Scientist: The target is the Activator of Hsp90 ATPase homologue 1/2-like C-terminal domain-containing protein from Actinomycetota.

Target sequence: MTTPTGEIIRTGQGAALRFEREYAFPPDEVWSALTTPERAGRWLGELSVTGDTARLVLGDTPDEIAELRVVACDRPYRIEVLWTFPGAAPTHLLVTLAPAAADRTALVLVHTFPALEPAHLPGYGCGWQHYLDALGAHLAGAPLPDWADYYPALLEPWRALVPSGG

Starting minibinder: MEFSEAFRRLLEEAKEYLSEEEVREMAETYGRWAERAEDSKVAQGRAASLYYGYEDRVRRAREERERREGRR

Colleague: All structures and binding outcomes here are computed predictions, not measurements.

Scientist: In the first round, does predicted binding go down after p.Asp56Glu in the binder?

Colleague: Yes, it goes down. Asp56, in the binder's third helix, rests on the target's Ala119, near the like-charged Glu117. Glutamate keeps the Ala119 contact and avoids that close approach, so the contacts don't explain the loss.

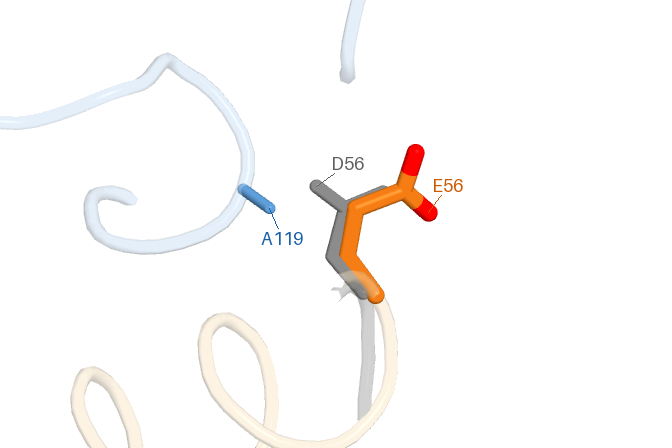
The binder's p.Asp56Glu beside Ala119, with the old side chain gray, the new one orange and target residues blue. Here and below, any dashes link polar atoms that lie close in one sampled model; only those that persist from model to model count as bonds in the text.

Scientist: Does p.Gln44Ile enhance predicted binding?

Colleague: No, it reduces it sharply. Gln44, also in helix 3, hydrogen-bonds to the target's Trp147 and lies against Tyr151. Isoleucine's side chain cannot make that bond, and the binder has no reliable placement.

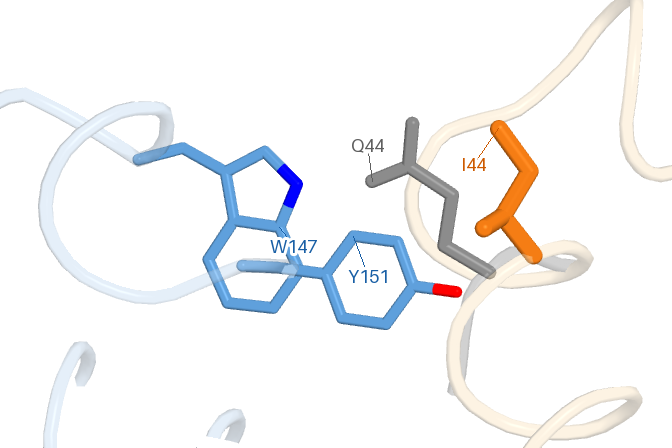
The p.Gln44Ile replacement with the target's Trp147 and Tyr151.

Scientist: Up, down or flat: predicted binding after p.Gln44Leu?

Colleague: Far down, again without a dependable pose. Leucine suits a helix better than isoleucine, so the likelier shared problem is losing glutamine's amide.

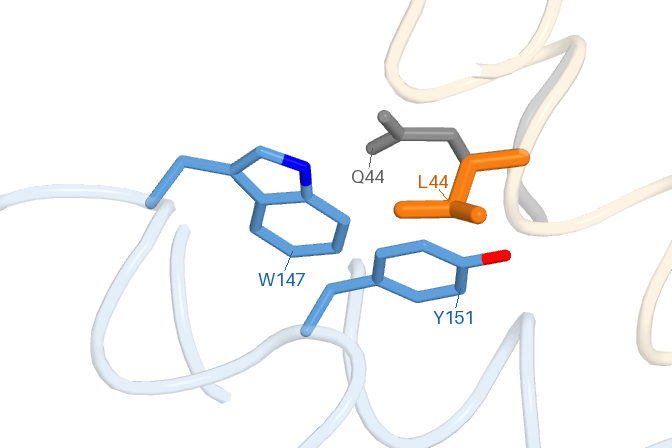
The p.Gln44Leu variant laid onto the earlier pose, with the target's Trp147 and Tyr151.

Scientist: How is p.Ala48Arg predicted to fare against the best design so far?

Colleague: Much worse. Ala48 in helix 3 sets its methyl group against the target's Leu155. With arginine no convincing complex forms, perhaps because the spot is too tight for a long, charged side chain.

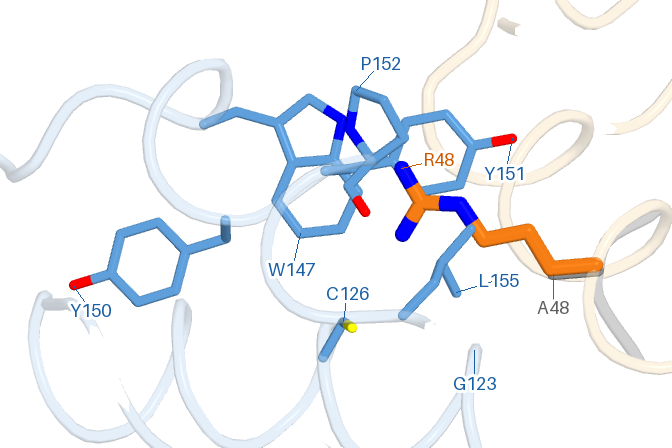
The p.Ala48Arg variant laid onto the earlier pose, with target residues including Trp147, Tyr151 and Leu155.

Scientist: Does p.Arg36Lys raise, lower or preserve predicted binding?

Colleague: It lowers it. Arg36 in helix 2 forms a salt bridge with the target's Asp63. Lysine keeps the bridge and also packs against that residue, so the cause is unclear, but charge alone seems insufficient.

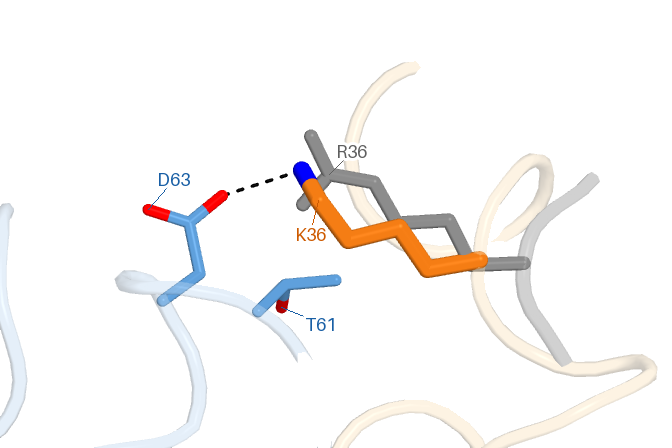
The p.Arg36Lys replacement with the target's Thr61 and Asp63.

Scientist: Is binding expected to drop after p.Glu2Ile?

Colleague: No, it goes up instead. Glu2, in the binder's N-terminal loop, has no lasting contact with the target. Isoleucine reaches the target's Pro152, whose nonpolar ring plausibly suits a hydrocarbon partner. This replacement carries forward.

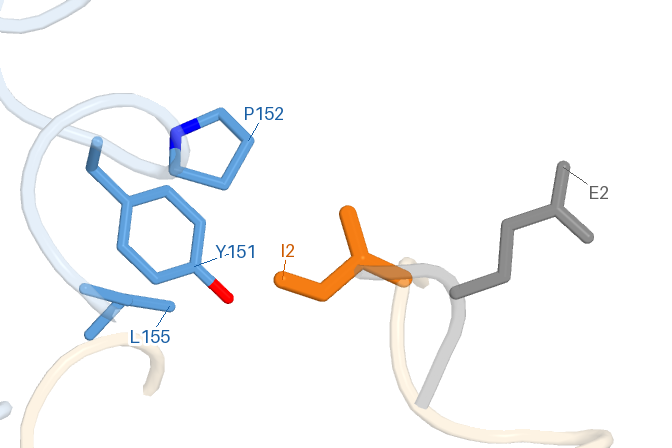
The p.Glu2Ile replacement with the target's Tyr151, Pro152 and Leu155.

Scientist: Does p.Gln44Trp improve modelled binding?

Colleague: No, it greatly reduces it, leaving the pose uncertain. Tryptophan can donate a hydrogen bond, but its bulky ring probably cannot reproduce glutamine's fit against the target's Trp147 and Tyr151.

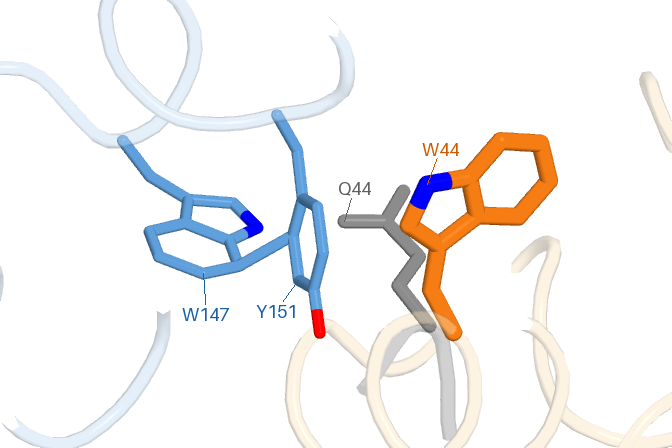
The p.Gln44Trp replacement with the target's Trp147 and Tyr151.

Scientist: Which way does the prediction move with p.Ser40Arg?

Colleague: Steeply down. Ser40, in the loop before helix 3, hydrogen-bonds to the target's Glu64. Arginine offers a complementary charge, yet the binder finds no settled position. That bond may need a short side chain.

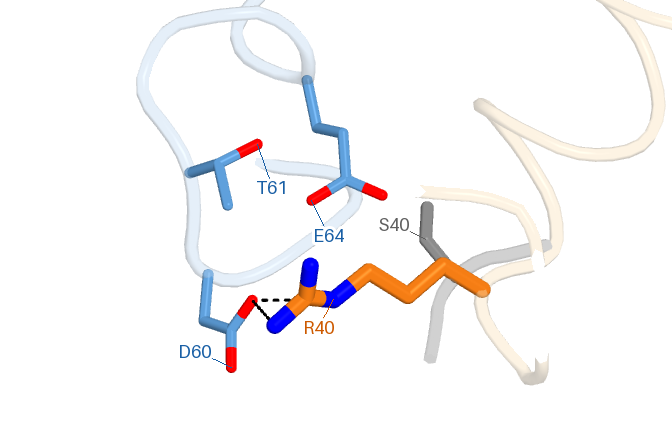
The p.Ser40Arg replacement with the target's Asp60, Thr61 and Glu64.

Scientist: How does p.Ala48Leu compare with the best design so far?

Colleague: It is predicted to fare far worse, with no trustworthy pose. Leucine is nonpolar, like the target's Leu155 that alanine touches, so size now looks a likelier obstacle than charge.

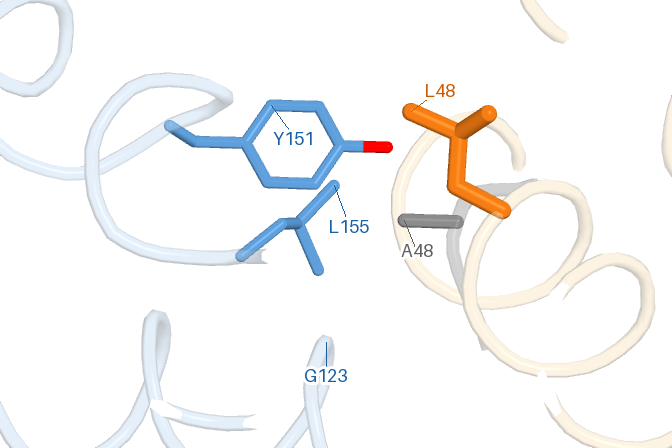
The p.Ala48Leu replacement with the target's Gly123, Tyr151 and Leu155.

Scientist: Does p.Arg46Tyr strengthen, weaken or preserve computed binding?

Colleague: It weakens it severely. In the best design so far, Arg46 in helix 3 lies against the target's Phe85 and Tyr124. Tyrosine leaves the docking unresolved; its rigid ring may not fit where a flexible arginine does.

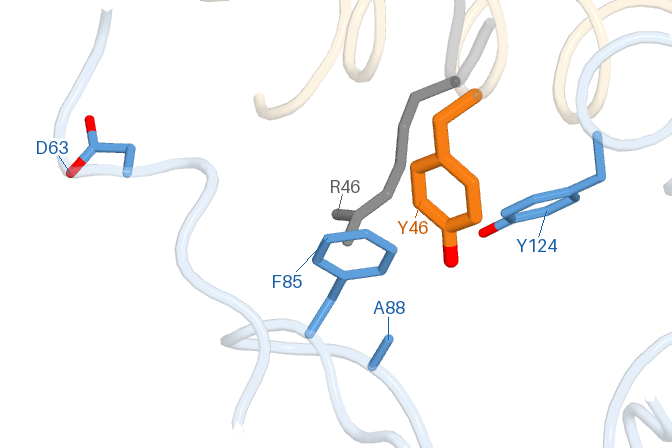
The p.Arg46Tyr replacement with the target's Asp63, Phe85, Ala88 and Tyr124.

Scientist: Does predicted binding fall after p.Gly53Trp?

Colleague: Yes, a long way. Gly53 in helix 3 only grazes the target's Ala119 and His120. Tryptophan yields no reliable complex, suggesting the gap is too narrow for it.

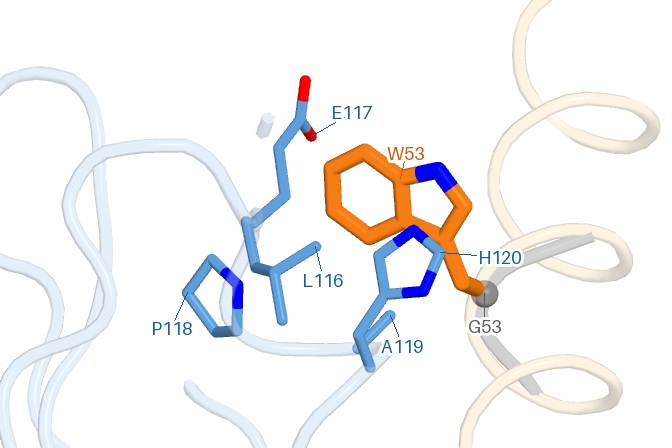
The p.Gly53Trp variant laid onto the earlier pose, with target residues Leu116 through His120.

Scientist: Is p.Lys41Tyr expected to enhance binding?

Colleague: No, it reduces it heavily. Lys41, early in helix 3, hydrogen-bonds to the target's His130 and leans on Tyr131 and Trp147. With tyrosine the placement becomes uncertain, possibly because this site needs a slender, flexible chain.

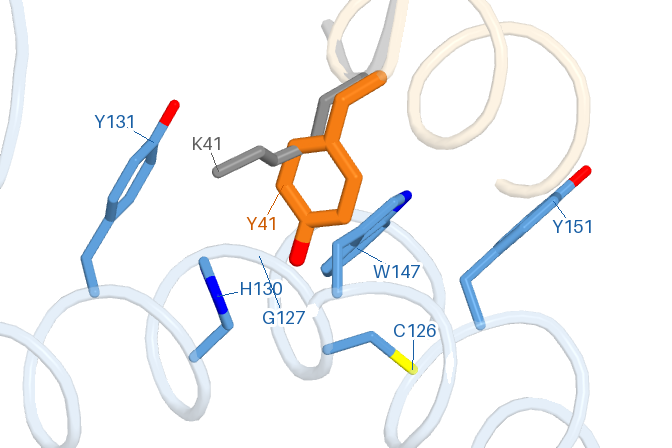
The p.Lys41Tyr variant laid onto the earlier pose, with target residues including His130, Tyr131 and Trp147.

Scientist: Up, down or flat in the prediction for p.Val42Phe?

Colleague: Up, and it carries forward. Val42 in helix 3 contacts the target's Leu58 and Glu64. Phenylalanine keeps both and reaches Phe85, probably filling a nonpolar space more fully. The binder's Ile2 also gains the target's Tyr151. The improvement comes despite the binder's Lys41 losing His130 and Tyr131, and its Arg46 losing Phe85.

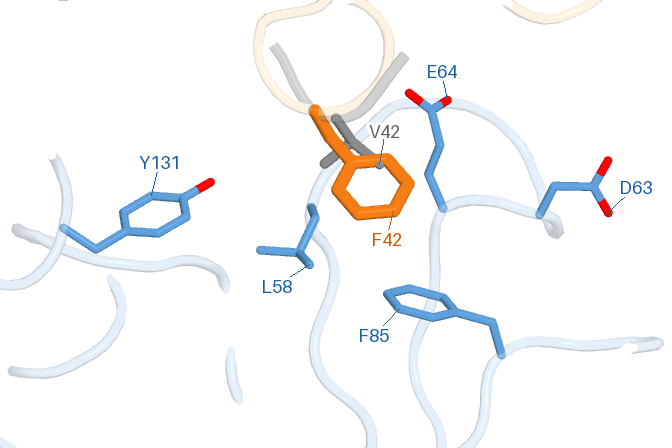
The p.Val42Phe replacement with target residues including Leu58, Glu64 and Phe85.

Scientist: How does p.Arg36Tyr fare in the next round?

Colleague: Far worse than the best design so far, by prediction. Arg36 now only brushes the target's Thr61, whereas tyrosine packs against Thr61 and Asp63. The binder's Arg32 gains a salt bridge to Asp63, while its Tyr52 stops packing against the target's Glu156. These shifts don't readily explain so large a loss.

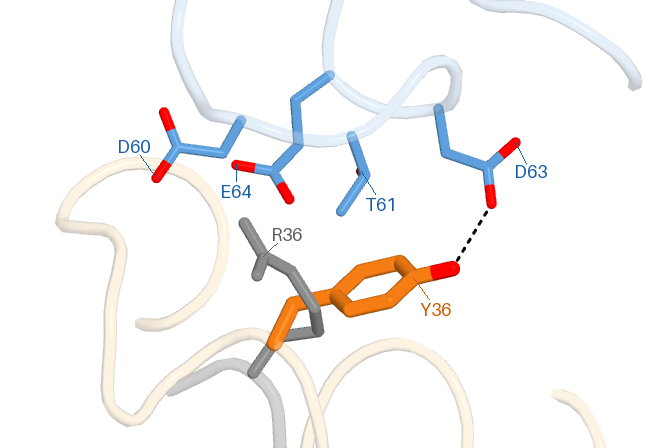
The p.Arg36Tyr replacement with the target's Asp60, Thr61, Asp63 and Glu64.

Scientist: Does p.Ile2Met raise, lower or preserve modelled binding?

Colleague: It lowers it greatly. Ile2 sits against the target's Tyr151 and Pro152, but methionine holds neither. Both side chains are nonpolar, so isoleucine's compact, branched shape probably matters.

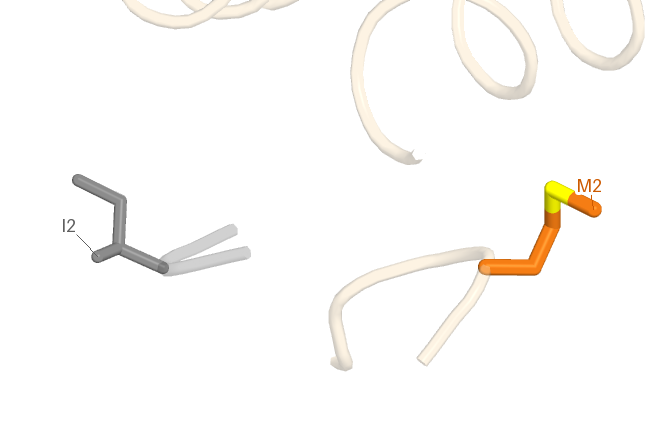
The p.Ile2Met replacement, with the old binder laid onto the new pose and no target residue close enough to draw.

Scientist: Does the computed binding go down with p.Ala43Gly?

Colleague: Yes, drastically, and no clear pose remains. Ala43 hardly contacts the target's Glu64, so lost packing explains little. Glycine may instead loosen the start of helix 3, which presents several interface residues.

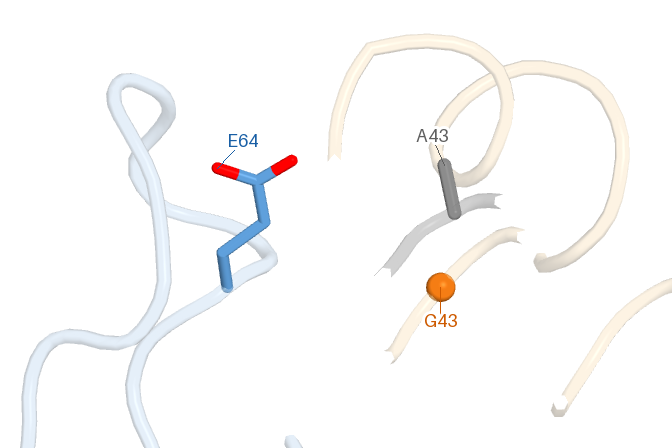
The p.Ala43Gly replacement with the target's Glu64.

Scientist: Does p.Ala48Ile strengthen predicted binding?

Colleague: No, it weakens it badly. Like arginine and leucine, isoleucine gives no dependable placement, consistent with only a small side chain fitting against the target's Leu155.

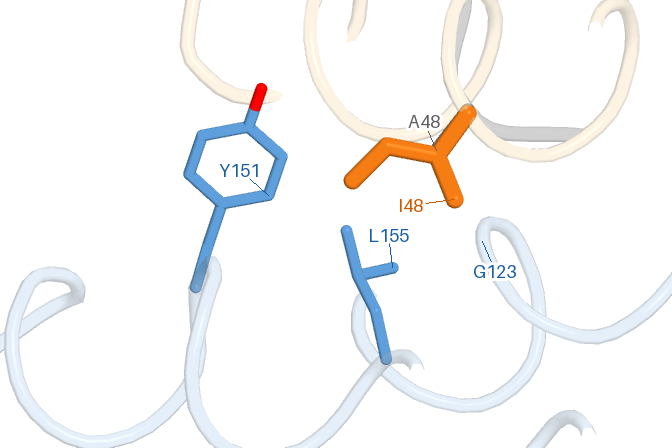
The p.Ala48Ile variant laid onto the earlier pose, with the target's Gly123, Tyr151 and Leu155.

Scientist: Is predicted binding up, down or flat after p.Gly45Leu?

Colleague: Up, and this carries forward too. Gly45 in helix 3 just skims the target's Gly123 and Tyr124. Leucine nestles against Gly123, Cys126, Gly127 and Trp147, apparently filling a hollow left by the target's small residues. It may also steady the helix. The binder's Arg46 loses its packing on the target's Tyr124.

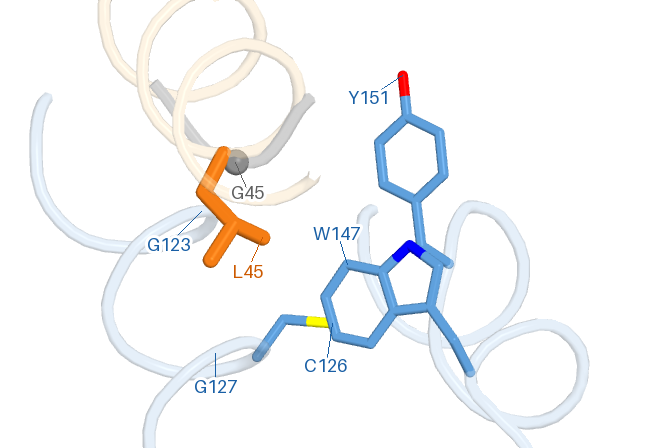
The p.Gly45Leu replacement with the target's Gly123, Cys126, Gly127, Trp147 and Tyr151.

Scientist: How is p.Ser4Asp expected to fare against the best design so far?

Colleague: About equally, so serine stays. Neither side chain at this helix 1 position keeps a contact with the target, which probably explains the indifference.

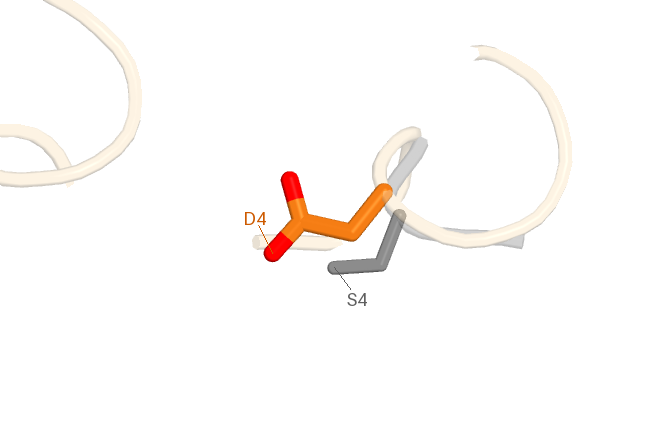
The p.Ser4Asp replacement, with no target residue close enough to draw.

Scientist: Which design comes out best overall?

Colleague: The one combining p.Glu2Ile, p.Val42Phe and p.Gly45Leu. It is predicted to bind far better than the starting design, with a confidently modelled interface.

Final sequence: MIFSEAFRRLLEEAKEYLSEEEVREMAETYGRWAERAEDSKFAQLRAASLYYGYEDRVRRAREERERREGRR

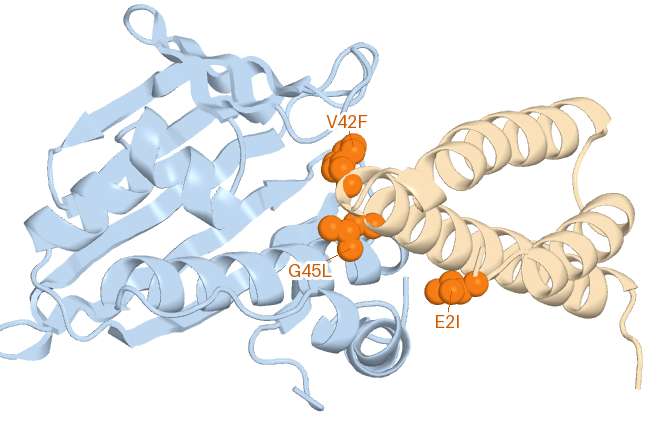
The final complex, with the target pale blue, the binder pale orange and side chains that differ from the start as orange spheres.

Scientist: What does this target want from a binder?

Colleague: The predictions favor an interface built on helix 3, with nonpolar side chains where there is room. The binder's Phe42 meets the target's Leu58 and Phe85, and its Leu45 covers the patch around Gly123, Cys126, Gly127 and Trp147. Outside that helix, branched Ile2 suits the target's Tyr151 and Pro152.

They also favor keeping the binder's polar residues: Ser40 bonded to the target's Glu64, Gln44 to Trp147 and Arg46 to Tyr124, with Lys41 against Trp147. The binder's Arg36, now paired with the target's Glu64, and its Asp56 both outperform their closest chemical relatives.

Other modelled contacts go untested by replacement. The binder's Ser49 bonds to the target's backbone, its Tyr52 lies among Pro122, Leu155, Glu156 and Arg159, and its Glu55 and Arg60 pair with Arg159 and Glu117, respectively.

On the binder, the predictions argue against bulk at Ser40, Ala48 and Gly53, glycine at 43, tyrosine at 36, 41 or 46, and hydrophobic substitutes for Gln44. Extra size appears to help only where the target has space for it.